This site on a Campylobacter DUF2018 domain protein posed a problem of mixed chemistry. Aromatic and aliphatic side chains lay among histidines, glutamates, an arginine and exposed backbone, so a binder had to cover nonpolar surface without leaving polar groups short of partners. The binder was an antibody Fv. Everything said here about its structures and binding came from computational prediction, not measurement.

Target sequence: MISAYANTIMSIVKDEKSIKKDALFKRMNMKESEFNESLGFLHEHAFIRLEAISDGLFEAIIVHYEGN

Starting design: VH: EVQLVESGAEVKKPGASVKVSCKASGYTFTNYLMHWVRQAPGQRLEWMGWIRPIIGDAKYSQKFQDRVTITRDTSASTAYMELSSLRSEDTAIYYCARESNNSKLLSSGRGGSYLDYWGQGTLVTVSS VL: QSALTQPASVSGSPGQSITISCTGTSSDIGRNSYVSWFQQHPGKAPKLMLYDNRKRASGVSSRFSGSKSGNTASLTISGLQAEDEADYYCSSQLRGRIVVFGGGTKLTVL

Folding the sequences together gives this model.
Amino acid sequence: MISAYANTIMSIVKDEKSIKKDALFKRMNMKESEFNESLGFLHEHAFIRLEAISDGLFEAIIVHYEGN
Amino acid sequence: EVQLVESGAEVKKPGASVKVSCKASGYTFTNYLMHWVRQAPGQRLEWMGWIRPIIGDAKYSQKFQDRVTITRDTSASTAYMELSSLRSEDTAIYYCARESNNSKLLSSGRGGSYLDYWGQGTLVTVSS
Amino acid sequence: QSALTQPASVSGSPGQSITISCTGTSSDIGRNSYVSWFQQHPGKAPKLMLYDNRKRASGVSSRFSGSKSGNTASLTISGLQAEDEADYYCSSQLRGRIVVFGGGTKLTVL
Repeated sequence: MISAYANTIMSIVKDEKSIKKDALFKRMNMKESEFNESLGFLHEHAFIRLEAISDGLFEAIIVHYEGN
Repeated sequence: EVQLVESGAEVKKPGASVKVSCKASGYTFTNYLMHWVRQAPGQRLEWMGWIRPIIGDAKYSQKFQDRVTITRDTSASTAYMELSSLRSEDTAIYYCARESNNSKLLSSGRGGSYLDYWGQGTLVTVSS
Repeated sequence: QSALTQPASVSGSPGQSITISCTGTSSDIGRNSYVSWFQQHPGKAPKLMLYDNRKRASGVSSRFSGSKSGNTASLTISGLQAEDEADYYCSSQLRGRIVVFGGGTKLTVL
């Protein structure tokens, strides 16, 4: 069973195809711990892929949709 | 304790189909992808596909996509791999393997997934 | 189907160190790829030894270490013991959770 939080996140990521994790979180009305838990669920089930990008000074995380 | 127990050895004739089962225990079956990997005698490991048990969809290796079907029964915590139109070169040990990841690394975007637990293997022999 | 390149065999004496290489293309092993290593004794299922290029699986001896540079991953076994004699496979995970394996390396402890 997929939680309502995880389904909402998945719907947004599916529409965007790729979105920065920070930008995705800003669109949510949930605690960061709940967001991270839901993102972890989506990753564990292969609905999303995470990509770290950096220039060596800071790092951004891109959330990619990996459903169909 | 995590265990993956596969069905027993099979002997098949060319042109037949085989369906191997993999019963999972010691964890929540629907929380992890299940992969199928085969190994012909004395040969390398060869990836066949995976299933996402929570919704039942699957992804297949390009080599096998026309002949393989991967399914699951969530009430039985069991995954299945069916290979049709068998040939002698399909003689192999067929493994199920669970995919896990380090969820603590998600905040950093680091770390991949890996096959942490494997079934004991099912020998399928295809001979005329 | 693509395969990662491993030497067919390596050998070493008890107490020595050996290294097994695993080379792919940039699309198989690259900057953002994660390599796993498996040990397989005759008649047994593969056992995960290392994941995420260098992290040891639970219960795996610190004699096993891993690294990755460019398109090549390496497994190093120090202090070789007789029970290390086995086949070793590397793998990389591609986009879509597709798995590609190396051809395998037979380690002989002489």

The prefixes H: and L: mark the binder's heavy and light chains, each numbered sequentially, and residues without a prefix belong to the target. Each variant was made from the template, the best design up to that point, and compared with it.

## Variant 1: H:L106M

H:L106, in CDR-H3, rested against G40, H43 and L50. What H:L106M did, basically, was leave predicted binding about as it was, and the template stayed. The methionine kept only H43, which L:R97 now also touched. The leucine's exact fit therefore seemed to matter little.

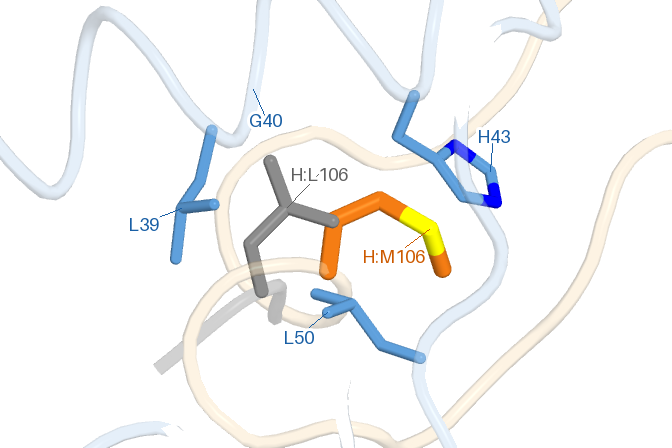
H:L106M beside L39, G40, H43 and L50, with the old side chain gray, the new one orange and target residues blue. Throughout, dashed lines are the polar contacts of just the one model drawn; only those that persist from model to model count as bonds in the text.

## Variant 2: H:N101R

H:N101, also in CDR-H3, lay against H43. Arginine here had a roughly neutral influence on modelled binding and was not kept. It touched H43 and E44 and hydrogen-bonded to their backbones. Along the loop, H:L105 took over H43 from H:L106, while H:G109 and H:R110 engaged A52. The cost of ordering a long side chain may have offset these gains.

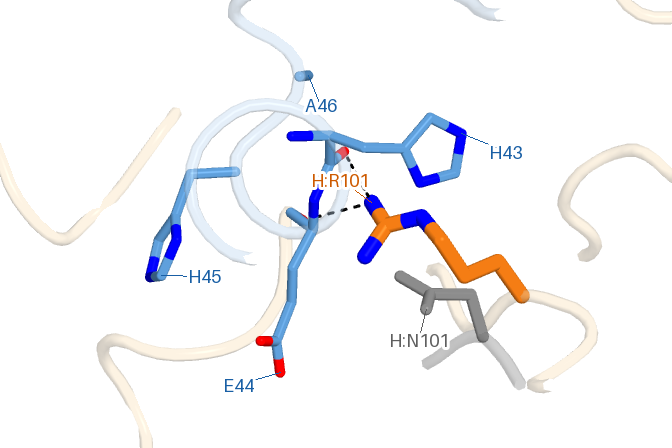
H:N101R with target residues H43, E44, H45 and A46.

## Variant 3: H:R52L/L:R97V

H:R52, in CDR-H2, hydrogen-bonded to the backbone of H45 and A46 and leaned on H45 and F47. L:R97, in CDR-L3, bonded to the backbone of H43 and I48 and touched A46. Upon their replacement with leucine and valine, the complex was predicted to form far less readily, and the template stood. No reliable pose emerged. Neither new side chain could donate hydrogen bonds, a plausible cause, though their effects were not separated.

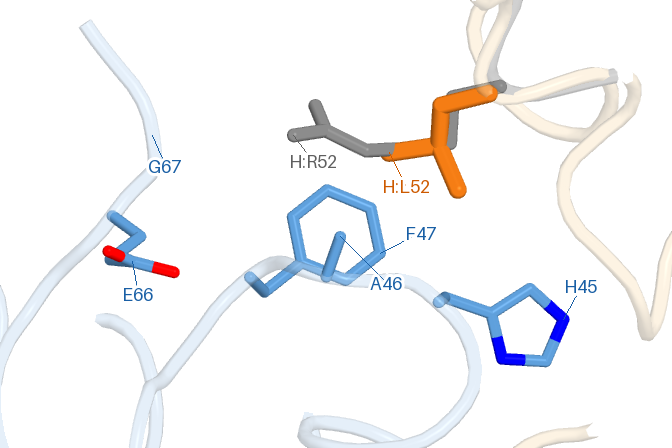
H:R52L laid onto the template's pose, with H45, A46, F47, E66 and G67.

## Variant 4: H:R52M

Here only H:R52, the partner of H45, A46 and F47, was replaced. According to the prediction, the methionine variant bound far worse than the template, and it was dropped. It could not be placed with confidence. Methionine retained a long, flexible chain, so the missing ingredient was probably arginine's charged, hydrogen-bonding guanidinium group.

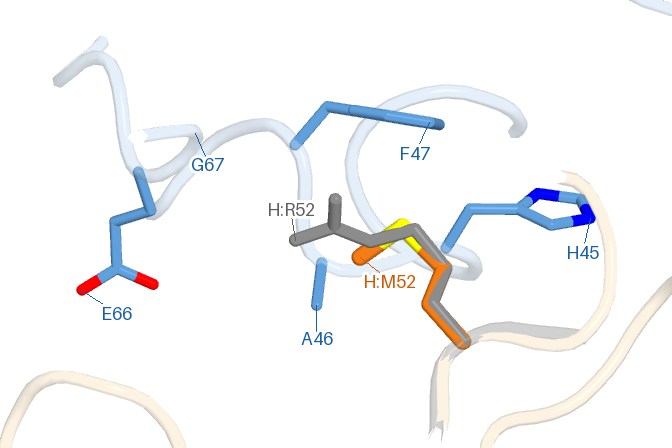
H:R52M laid onto the template's pose, with H45, A46, F47, E66 and G67.

## Variant 5: H:I55K/L:R95N

H:I55, in CDR-H2, sat against F47, while L:R95, in CDR-L3, touched R49 despite their shared positive charge. Lysine and asparagine at these positions made the Fv bind far worse in the model and were discarded. The binding geometry was left uncertain. Putting a charge beside the F47 ring may have outweighed any relief of repulsion, but losing the R49 contact could also have mattered.

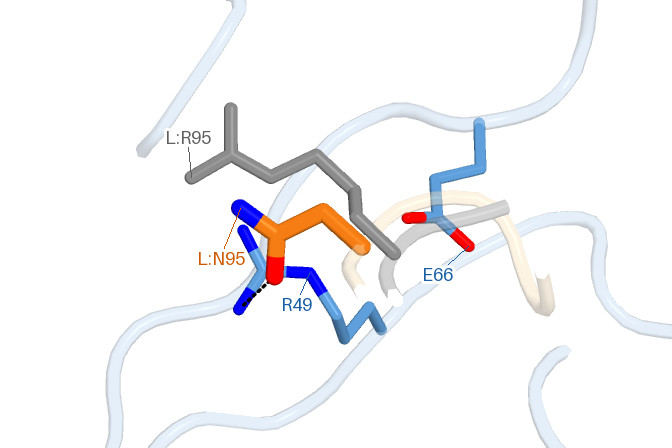
L:R95N with target residues R49 and E66.

## Variant 6: H:R52F/H:I54E

Both replacements fell in CDR-H2, where H:R52 held the backbone of H45 and A46, and H:I54 nestled against M1, F41 and H45. Against the template, the pair lost heavily on predicted binding and was set aside. There was no dependable complex to inspect. The absent arginine could have explained the loss by itself, so the cost of glutamate in a largely nonpolar patch remained unknown.

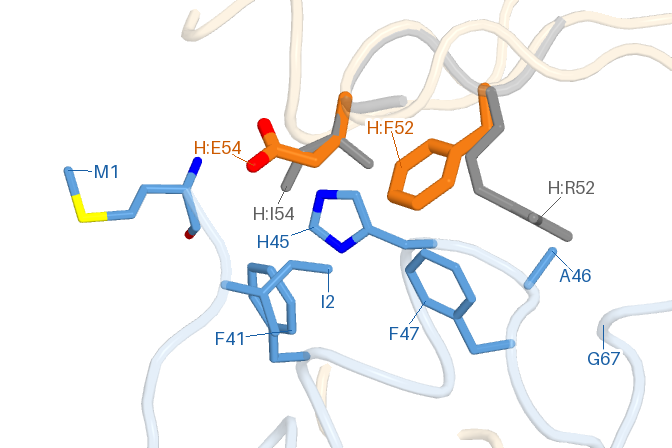
H:R52F/H:I54E laid onto the template's pose, with M1, I2, F41, H45, A46, F47 and G67.

## Variant 7: L:N32D

L:N32, in CDR-L1, only grazed E51 and A52. What L:N32D did was boost predicted binding, and this variant became the template. The aspartate sat near the likewise negative E51, and H:R110 gained contact with A52. Neighbouring like charges are normally unfavorable, so the aspartate's own contacts did not explain the gain. An indirect effect on the loops was possible.

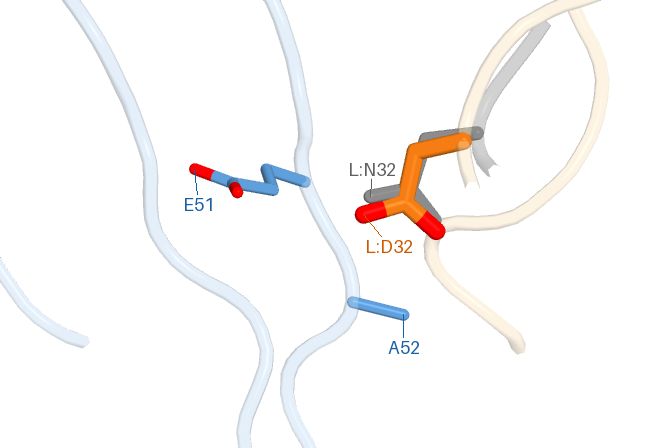
L:N32D with target residues E51 and A52.

## Variant 8: H:I55P/L:G96N

H:I55 covered F47, and the backbone of L:G96, in CDR-L3, hydrogen-bonded to E66. Proline and asparagine in their places strongly disfavored computed binding, so neither was retained. The model gave no trustworthy arrangement of the partners. Proline may have disturbed the loop and its fit to F47, although a contribution from the asparagine could not be excluded.

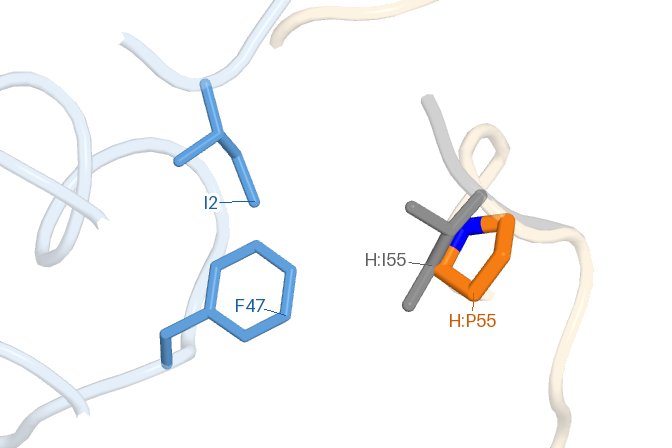
H:I55P with target residues I2 and F47.

## Variant 9: L:R97H

In this template, L:R97 bonded to the backbone of H43 and I48 and to the H43 side chain, and it touched A46. Upon replacement with histidine, the complex was expected to form far less readily, and the arginine stayed. The pose was too uncertain to interpret. Histidine, shorter and mostly uncharged, probably could not reach across the same backbone groups.

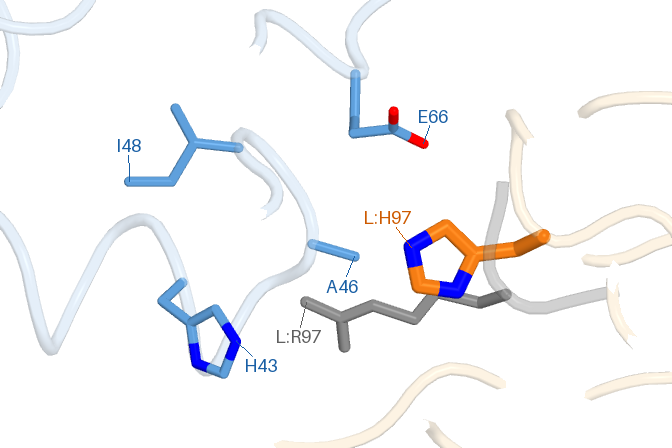
L:R97H with target residues H43, A46, I48 and E66.

## Variant 10: H:I55S/H:R110L

H:I55 met F47, and H:R110, in CDR-H3, met A52. According to the prediction, the variant with serine and leucine bound worse than the template, and it was not adopted. The serine made no lasting contact, whereas the leucine lay along L50, E51 and A52. Uncovering F47 was thus the likelier cause, though it was not tested alone.

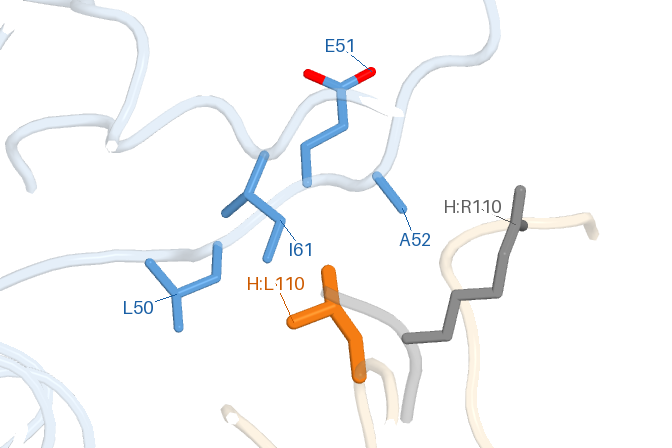
H:R110L with target residues L50, E51, A52 and I61.

## Variant 11: H:G109Y/H:R110V

These CDR-H3 neighbours both engaged A52, H:G109 through a hydrogen bond between backbones and H:R110 through packing. Tyrosine and valine left the Fv binding much the same in the model, and the template was unchanged. The tyrosine found no stable partner, but the valine contacted L50, E51, A52 and I61, and H:S103 reached G40. Broader packing may have compensated for the lost bond.

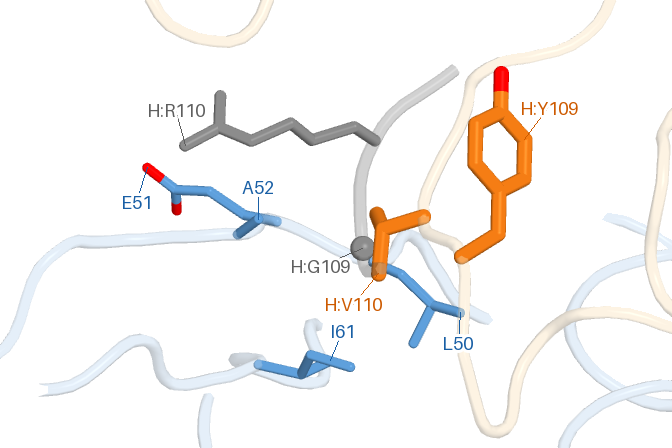
H:G109Y/H:R110V with target residues L50, E51, A52 and I61.

## Variant 12: H:L33F/H:G109L

H:L33, in CDR-H1, fitted against H45 and A46, and H:G109 bonded to the A52 backbone. Against the template, this bulkier pair lost by a wide margin in predicted binding and was dropped. No convincing pose remained. Since H:G109 had accepted tyrosine in another pairing, suspicion fell on phenylalanine crowding H45 and A46, but that was only an inference.

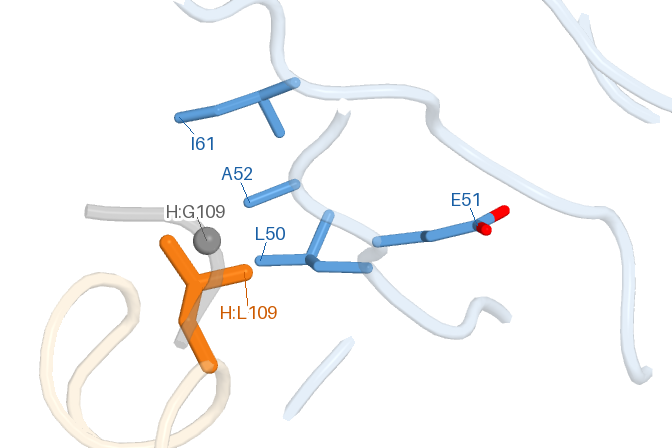
H:G109L with target residues L50, E51, A52 and I61.

## Variant 13: H:L106A

H:L106 now touched L39, G40 and L50, and its backbone bonded to K21. What H:L106A did, in essence, was leave computed binding where it stood, so the leucine remained. Alanine only skimmed those residues and I61, while H:N101 gained a bond to the E44 backbone. As with methionine, the result suggested that this side chain carried little of the interface.

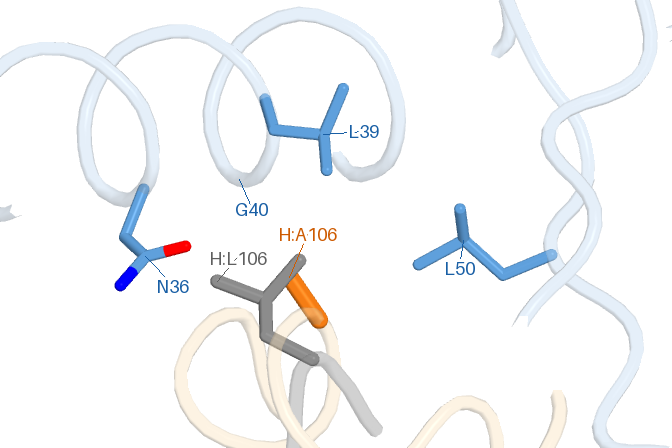
H:L106A with target residues N36, L39, G40 and L50.

## Variant 14: L:G96K

L:G96 held E66 through a backbone hydrogen bond. Lysine in this part of CDR-L3 favored predicted binding and entered the template. It preserved the bond and added packing against E66. That contact, perhaps helped by a positive charge near the glutamate, was the probable benefit, although no salt bridge was seen.

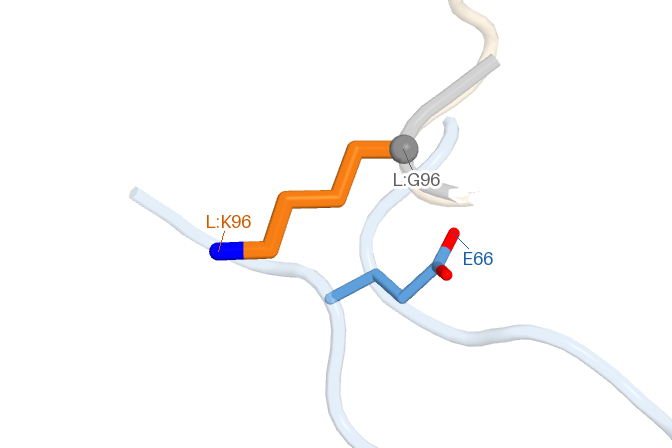
L:G96K with target residue E66.

## Variant 15: H:N31D

H:N31, in CDR-H1, made only glancing contact with E44 and H45. Upon H:N31D, the modelled complex formed about as readily, and the replacement was not carried forward. The aspartate was equally peripheral, presumably too loosely engaged for its charge to count.

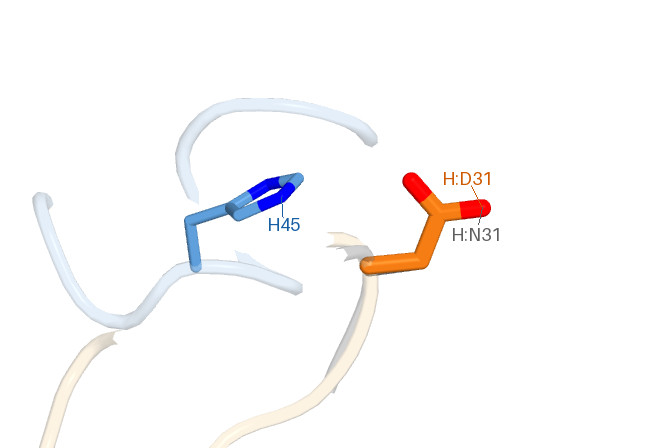
H:N31D with target residue H45.

## Variant 16: H:D57N/H:N101V

H:D57, in CDR-H2, hydrogen-bonded to N68, and H:N101 touched H43. According to the prediction, this variant bound better than the template, which it replaced. H:N57 merely brushed G67 and N68, while H:V101 packed against H43 and E44. H:R52 gained a bond to the E66 backbone, and L:R97 lost its bond to the H43 side chain. Removing a nearby negative charge may have freed H:R52, or compact valine may have fitted better, but neither replacement could be credited alone.

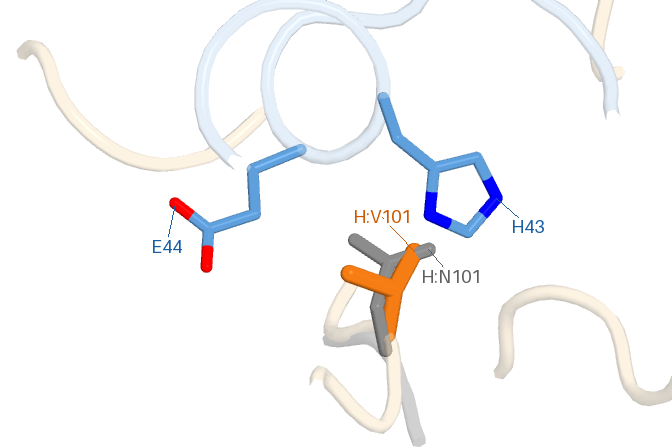
H:N101V with target residues H43 and E44.

## Variant 17: H:V101D/L:D32A

H:V101 lay against H43 and E44, and L:D32 was close to E51. Aspartate and alanine, respectively, made the Fv bind worse in the model, and the template held. H:D101 touched and hydrogen-bonded to H43 but gave up E44, and L:A32 had no consistent contact. Repulsion from E44, removal of the previously helpful L:D32, or both could have been responsible.

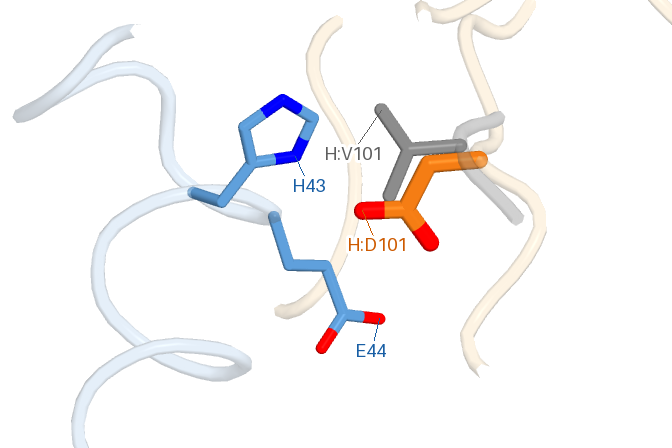
H:V101D with target residues H43 and E44.

## Variant 18: H:S107N/H:R110F

In CDR-H3, H:S107 scarcely reached K21 and I61, and H:R110 rested on A52. Against the template, the pair roughly tied on predicted binding and was not kept. The asparagine stayed marginal, while the phenylalanine spread over L50, E51, A52 and I61. However, H:L106 lost G40 and H:G109 lost its bond to A52, so gains and losses may have cancelled.

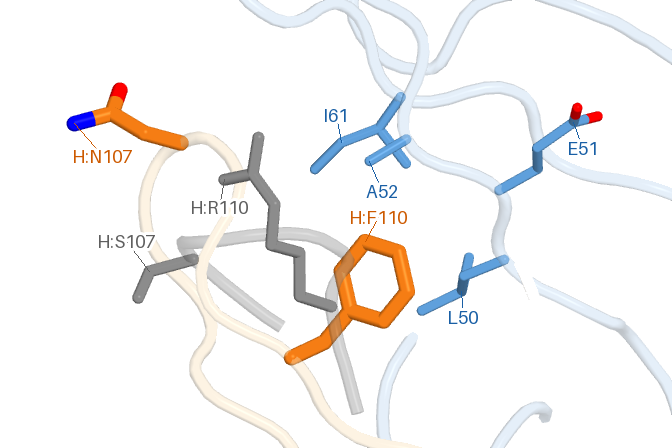
H:S107N/H:R110F with L50, E51, A52 and I61, the old binder laid onto the new pose.

## The resulting design

Variant 16 was the best overall, carrying H:D57N/H:N101V/L:N32D/L:G96K. It was predicted to bind far better than the starting design, with a confidently modelled interface.

Final design: VH: EVQLVESGAEVKKPGASVKVSCKASGYTFTNYLMHWVRQAPGQRLEWMGWIRPIIGNAKYSQKFQDRVTITRDTSASTAYMELSSLRSEDTAIYYCARESVNSKLLSSGRGGSYLDYWGQGTLVTVSS VL: QSALTQPASVSGSPGQSITISCTGTSSDIGRDSYVSWFQQHPGKAPKLMLYDNRKRASGVSSRFSGSKSGNTASLTISGLQAEDEADYYCSSQLRKRIVVFGGGTKLTVL

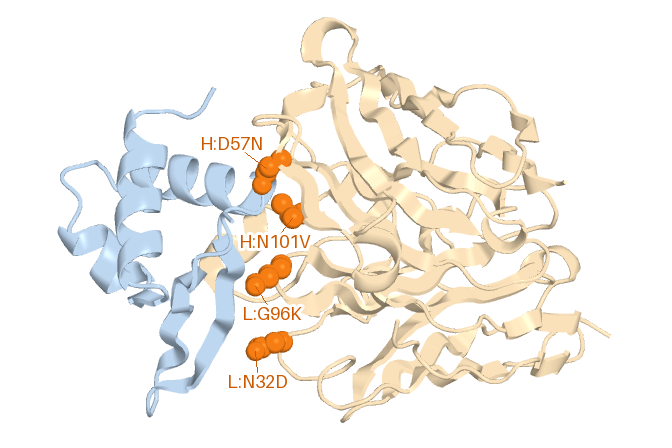
The whole final complex, with the target pale blue, the binder pale orange and side chains that differ from the start as orange spheres.

## What the predictions favored

Above all, the predictions favored arginines at H:52 and L:97, which hydrogen-bonded to the target backbone between H43 and I48. A single replacement at either caused a large predicted loss. Around them, aliphatic H:L33, H:I54 and H:I55 covered F41, H45, A46 and F47, although the evidence for these came only from paired replacements.

The models also preferred lysine at L:96 beside E66, aspartate at L:32 despite nearby E51, and asparagine at H:57 together with valine at H:101. The CDR-H3 positions tried from H:106 to H:110 were more forgiving, but extra nonpolar contact there brought no predicted gain. The changes to avoid were those that removed the arginines bonding to the backbone and, less certainly, those that put charged, polar, proline or bulkier residues in the aliphatic positions around them.